# Fitting a minibinder to the loops of a DUF2470 protein

How can a small protein cover greasy side chains without stranding the charged ones beside them? That is the problem posed by this site on a DUF2470 domain-containing protein from Streptosporangiaceae.

Target sequence: MKDERMEHAEVLIGRGGSIDHVLIRVLGRMHPGSTDFWDGNWLTSPIHVRAGGFTAKVDAGLRVDELRDFRAALERVYAEVRGAATLSSLEHWIELTVECHPTGSLSISGTVADHPGMRNTLHFEIDGLDQTDIPALVNALVAVEKQFPVLGRE

Starting minibinder, 84 residues: MDVEVKVERNGKIATVIIEARKSEVSDLFRKQVGKNVKKMLEKLGVPYRVIDNGEVLQIIFERDEKSPKVKFLLRVLERMYKVV

Predicted complex (target, then binder):
Amino acid sequence: MKDERMEHAEVLIGRGGSIDHVLIRVLGRMHPGSTDFWDGNWLTSPIHVRAGGFTAKVDAGLRVDELRDFRAALERVYAEVRGAATLSSLEHWIELTVECHPTGSLSISGTVADHPGMRNTLHFEIDGLDQTDIPALVNALVAVEKQFPVLGRE
Amino acid sequence: MDVEVKVERNGKIATVIIEARKSEVSDLFRKQVGKNVKKMLEKLGVPYRVIDNGEVLQIIFERDEKSPKVKFLLRVLERMYKVV
Repeated sequence: MKDERMEHAEVLIGRGGSIDHVLIRVLGRMHPGSTDFWDGNWLTSPIHVRAGGFTAKVDAGLRVDELRDFRAALERVYAEVRGAATLSSLEHWIELTVECHPTGSLSISGTVADHPGMRNTLHFEIDGLDQTDIPALVNALVAVEKQFPVLGRE
Repeated sequence: MDVEVKVERNGKIATVIIEARKSEVSDLFRKQVGKNVKKMLEKLGVPYRVIDNGEVLQIIFERDEKSPKVKFLLRVLERMYKVV
């Protein structure tokens, strides 16, 4: 009776497959016994990037509050059809910005690092998306927040 | 790499020390690491001061042993960088 919700805990930025993308897999809480804001919100969250001739696979430790903040910013971008939303990792595993232009097209770019504190980095850009792709991304992030709610108080 | 990043505890303060050999590449990396550390402190609302002599950049903040946020910040920095 193991939970089959592993697929609901994926966040895909881009089209996937052989097309350039960022895929974040949220496998679980890094410290399942911790319920405070500081230790309980770390995730086991590997990141895969395909960017032209480059591929990155990094064993990132993101925080659920970082994903929540990114989701909230995306909702504002979608509602206003302007502005930018940034996913920023505290340990600098990834910095990813979704910017919405007046035409509704998106510019998506960022960096991914292979170690906490940036040792090697890959810069990436993801093309071909527009504002109509934001709701699916928001829904994926909402699903993460439902499965892994932010614990504790700052 | 020609950039060293270290975390030092000294009494009631902690310092992130970023040192680079003079070259265009190492100076750019030093500045980027400095920006990232400042962003961490600002995101967490931890006041800091900066001393920069062009070769060594120091980011200095108070160690509040009773602050869960500051203890968390130190644990994160010490995971990311060398402890001295």

The site is mostly loops. The target's W38, W42 and L90 offer hydrophobic surface, D39 and E91 bring negative charge, and H92 and the stretch from H115 to R119 add varied chemistry. The binder meets them with two helices.

All structures and binding changes here are computed by a model, not measured. Each trial alters the parent sequence, meaning the best design so far.

## Trial 1

Is this binder improved by K69H, F72L and R79V?

Result: It appears not; predicted binding worsens greatly. In the parent's second helix, K69 rests on the target's W38, F72 spans target W38, W42, R63 and L90, and R79 forms a salt bridge with target E91. The variant cannot be placed reliably, so its contacts are unknown.

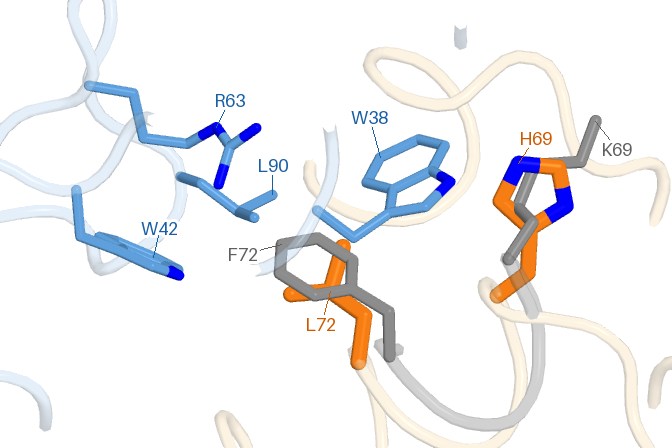
F72L and K69H by target W38, W42, R63 and L90, with old side chains gray, new ones orange and target residues blue. Only one of the repeated predictions is pictured each time, with dashes for its possible hydrogen bonds; the text goes by what most predictions agree on, which may be fewer bonds.

## Trial 2

How do N36T and P68W affect the predicted favourability of binding?

Result: It goes down. In the first helix, threonine keeps asparagine's contact with target H92. In the second, tryptophan lies against target W38, which proline only grazes, while the binder's M80 loses contact with target E91. An added aromatic contact does not guarantee a gain.

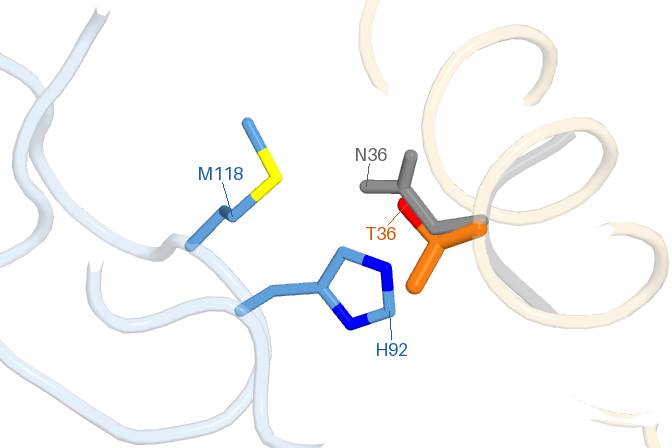
N36T with target H92 and M118.

## Trial 3

After K69E, V76K and R79Y, does predicted binding go down?

Result: Yes, sharply, and no trustworthy pose emerges. The parent's V76 sits on target W42 and L90, where a charge may be costly to bury. Tyrosine also cannot reproduce the salt bridge from binder R79 to target E91.

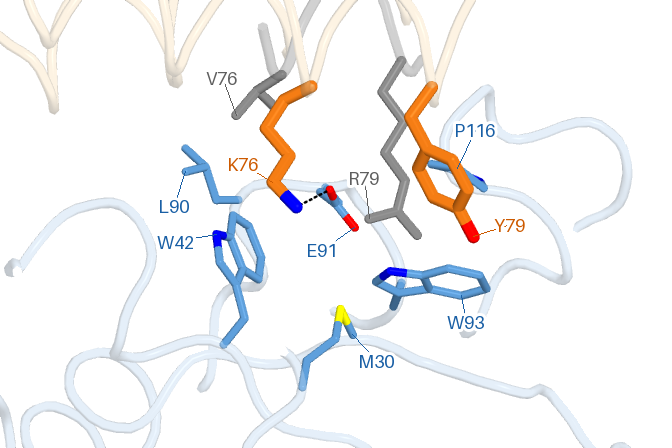
V76K and R79Y near target W42, L90 and E91.

## Trial 4

Do K39P, V76A and M80F improve the binder?

Result: It appears not; modelled binding is far worse, and the pose is uncertain. In the parent, K39 pairs with target E95, V76 covers target W42 and L90, and M80 meets target E91, P116 and G117. Proline may disrupt the first helix, but the changes cannot be judged separately.

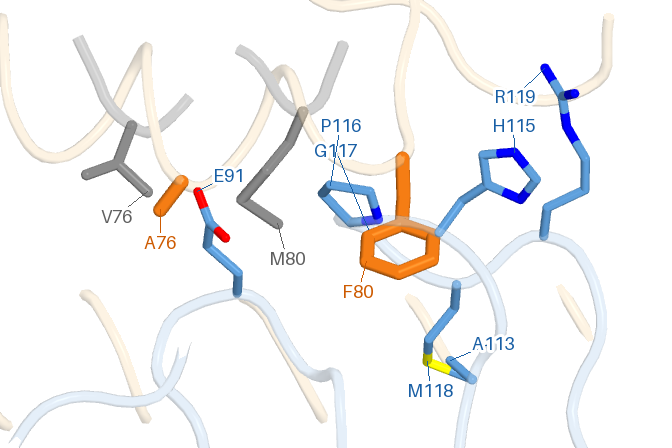
M80F and V76A, with the variant laid onto the parent's pose, near target E91, P116 and G117.

## Trial 5

How does predicted binding respond to F72M and V76S?

Result: It becomes more favourable. Methionine keeps phenylalanine's contacts with target W38, W42 and L90, but not R63. Serine leaves valine's hydrophobic partners and hydrogen-bonds to target E91. The binder's L44 also gains contact with target W38 and L90, and its K39 with target H92.

A flexible chain beside a small polar one may let the helices settle more closely. Both changes enter the parent sequence.

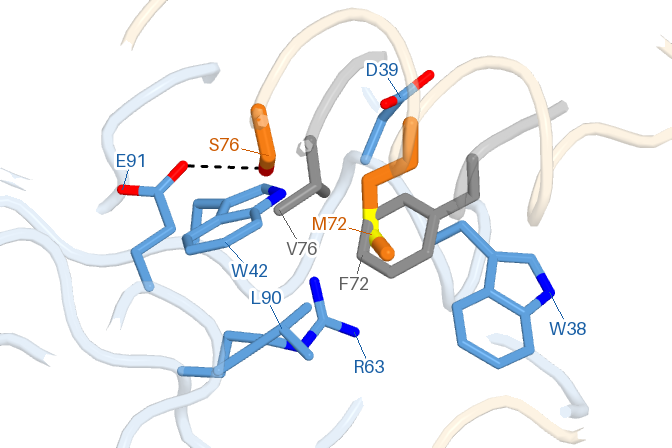
F72M and V76S among target W38, W42, L90 and E91.

## Trial 6

With K43Y and M80F, is binding predicted to weaken?

Result: Yes, greatly. Tyrosine rests on target L90, which lysine only brushes. Phenylalanine keeps methionine's contact with target P116 but trades G117 for E91 and W93. Meanwhile, binder K39 loses its salt bridge to target E95, and binder S76 no longer lies snugly against target E91. The rings may be displacing their neighbours.

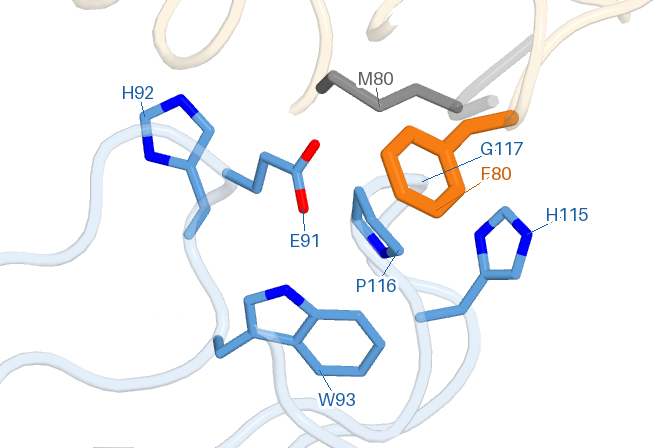
M80F near target E91, W93, P116 and G117.

## Trial 7

Is the binder improved by P68N, S76R and M80E?

Result: It appears not; computed binding worsens. Asparagine loosens proline's contact with target W38, and glutamate abandons methionine's hold on target P116 and G117. Arginine reaches target W42 and bridges to E91, but the binder's R79 loses its own bridge there. The two arginines may compete for one partner.

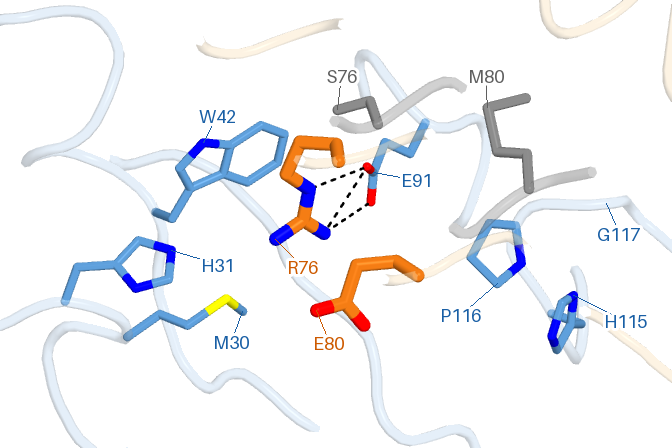
S76R and M80E near target W42, E91, H115 and P116.

## Trial 8

What happens to predicted binding with D2I, L44Q and P68S?

Result: It becomes less favourable. Isoleucine removes the salt bridge between the binder's loop residue D2 and target R119. In the first helix, glutamine keeps leucine's contact with target W38 but loses L90, perhaps because an amide suits that greasy surface poorly. Serine, like proline, touches target W38.

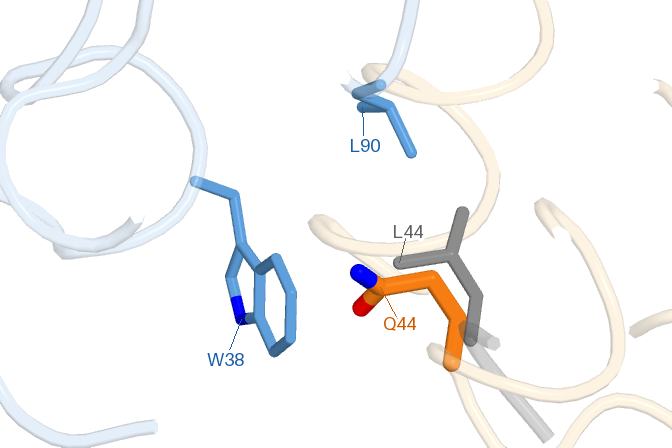
L44Q with target W38 and L90.

## Trial 9

Does modelled binding go down after M72F and R79K?

Result: Yes, steeply. Phenylalanine regains target R63, and lysine preserves the salt bridge to target E91. Yet binder L44 loses target W38, and binder K39 loses target H92, contacts gained in trial 5. The rigid ring may hold the first helix away, though R79K could also contribute.

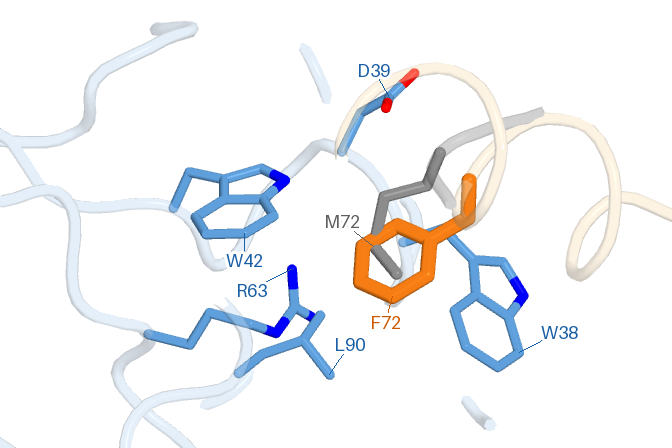
M72F among target W38, W42, R63 and L90.

## Trial 10

Do R75N and M80K make a better binder?

Result: It appears not; predicted binding worsens. In the second helix, asparagine loses arginine's salt bridge to target D39. Lysine forms one with target E91 but gives up methionine's contact with target G117, and binder K39 separates from target E95. The new ion pair seemingly cannot repay these losses.

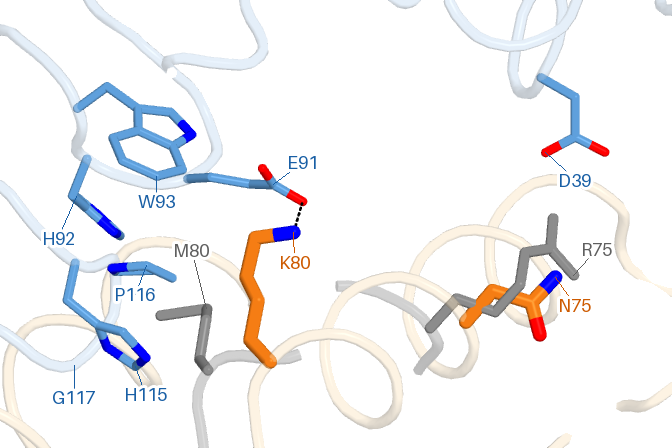
M80K and R75N near target D39, E91, P116 and G117.

## Trial 11

How is the computed favourability of binding affected by K69R and R75Y?

Result: It goes down. Arginine lies on target W38 as lysine does, whereas tyrosine finds no lasting partner. The lost bridge from binder R75 to target D39 is therefore the likelier cause.

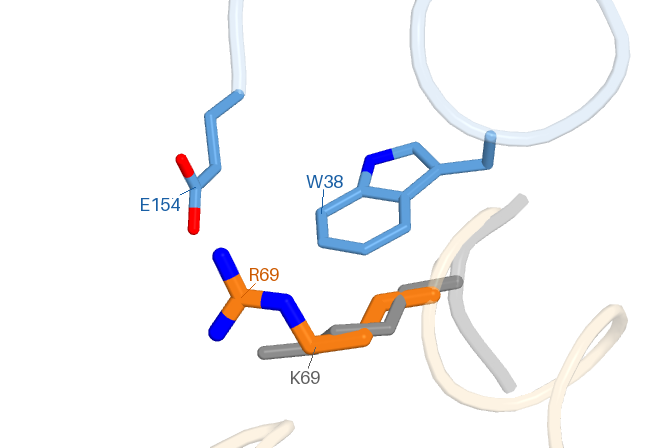
K69R with target W38 and E154.

## Trial 12

After N36K, L44P and R75S, does predicted binding weaken?

Result: Yes. Lysine retains asparagine's contact and backbone hydrogen bond with target H92 and adds M118. Proline, a poor fit within a helix, keeps leucine's contact with target W38 but loses L90. Serine leaves target D39 without its salt bridge, a loss shared with the previous two trials.

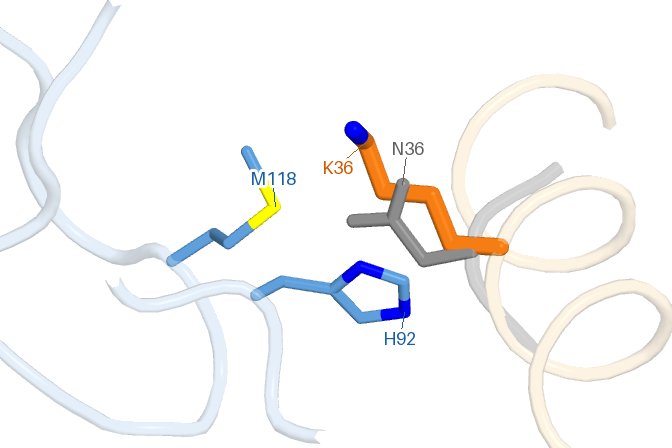
N36K with target H92 and M118.

## Trial 13

Is this binder improved by F29R, K39E and P68S?

Result: It appears so; predicted binding strengthens. In the first helix, phenylalanine only skims target G117 and M118, while arginine hydrogen-bonds to their backbone, despite the nearby positive charge of target R119. Glutamate gives up lysine's bridge to target E95 and most of its contact with H92. Serine stays on target W38.

The new hydrogen bonding is a plausible source of the gain, though it is not tested alone. All three changes join the parent sequence.

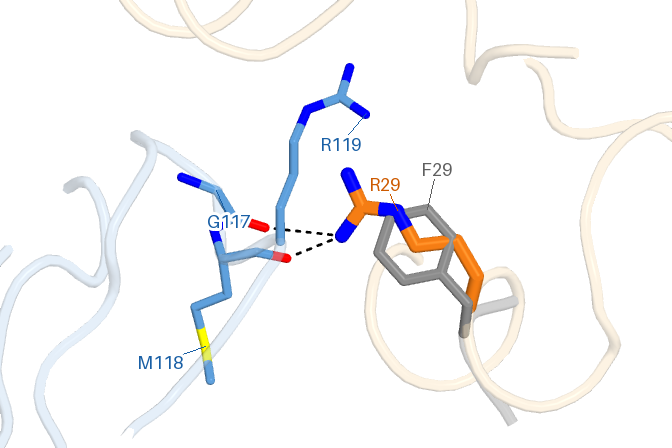
F29R with target G117, M118 and R119.

## Trial 14

How do Q32D, S68D and M80K affect modelled binding?

Result: It becomes less favourable. At binder position 32, aspartate loses a faint contact with target G117 and M118. At 68, it replaces contact with target W38 by a close approach to target D36, where like charges probably repel. Lysine keeps methionine's partners, target E91, P116 and G117.

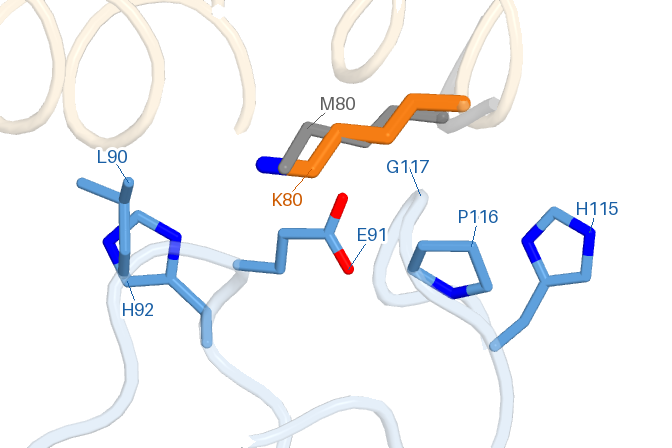
M80K near target E91, P116 and G117.

## Trial 15

With N36H, K43W and S68Y, does predicted binding go down?

Result: Yes, by a wide margin. Each ring adds a target contact: histidine reaches M118 as well as H92, tryptophan settles on L90, and tyrosine touches D36 as well as W38. However, binder R29 loses its hydrogen bond to the backbone of target M118, suggesting that the bulk disturbs the fit.

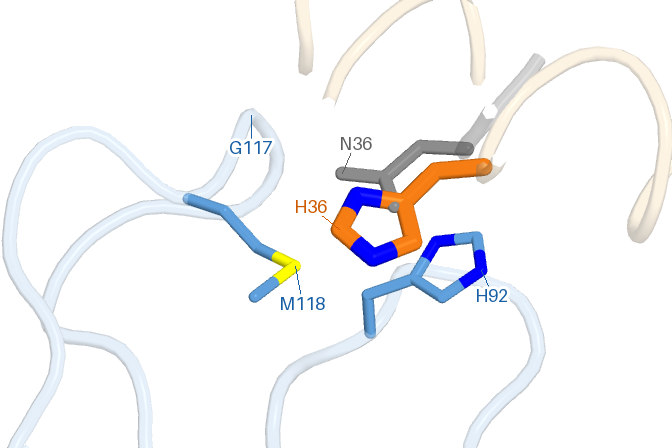
N36H with target H92, G117 and M118.

## Trial 16

Do S23E, K31E and S68P improve the binder?

Result: It appears not; predicted binding is about the same, and the parent stays. Binder positions 23, in a loop, and 31, in the first helix, make no lasting target contact before or after. Proline touches target W38 as serine does, suggesting that P68S contributes little in trial 13.

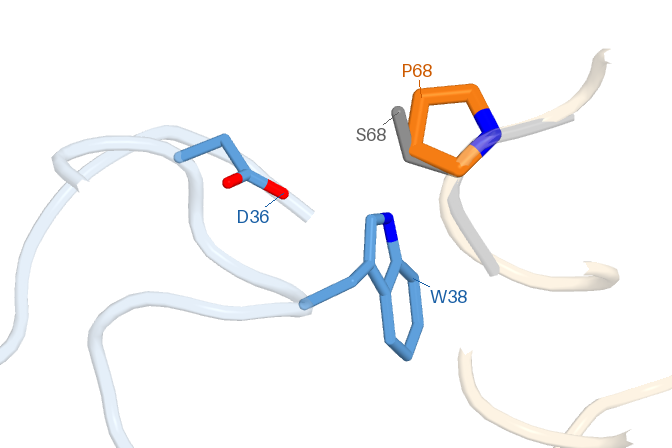
S68P with target D36 and W38.

## What this target wants

The best design comes from trial 13. It carries F29R, K39E, P68S, F72M and V76S, has a confidently modelled interface, and is predicted to bind far better than the start.

Final sequence: MDVEVKVERNGKIATVIIEARKSEVSDLRRKQVGKNVKEMLEKLGVPYRVIDNGEVLQIIFERDEKSSKVKMLLRSLERMYKVV

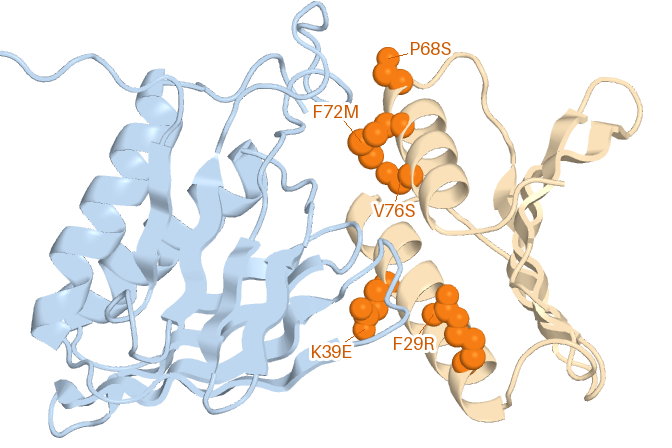
The final complex, with the target pale blue, the binder pale orange and side chains that differ from the start as orange spheres.

Since every trial combines changes, preferences at single positions are inferences. Over the target's W38, W42 and L90, the predictions favour hydrophobic, nonaromatic side chains, supplied by binder M40, L44 and M72. Binder K69 and a small serine or proline at 68 flank target W38. Binder N36 rests on target H92, and flexible M80 covers target P116 and G117.

Around this core, they favour well-placed polar partners. Binder S76 and R79 engage target E91, binder R75 pairs with target D39, and binder D2 pairs with target R119. Binder R29 donates hydrogen bonds to the backbone of target G117 and M118.

The predictions discourage bulky rings at binder positions 43, 68 and 80, negative charge at 68, long cationic side chains at 76, proline at 39 or 44, and removing the arginine at 75 or 79.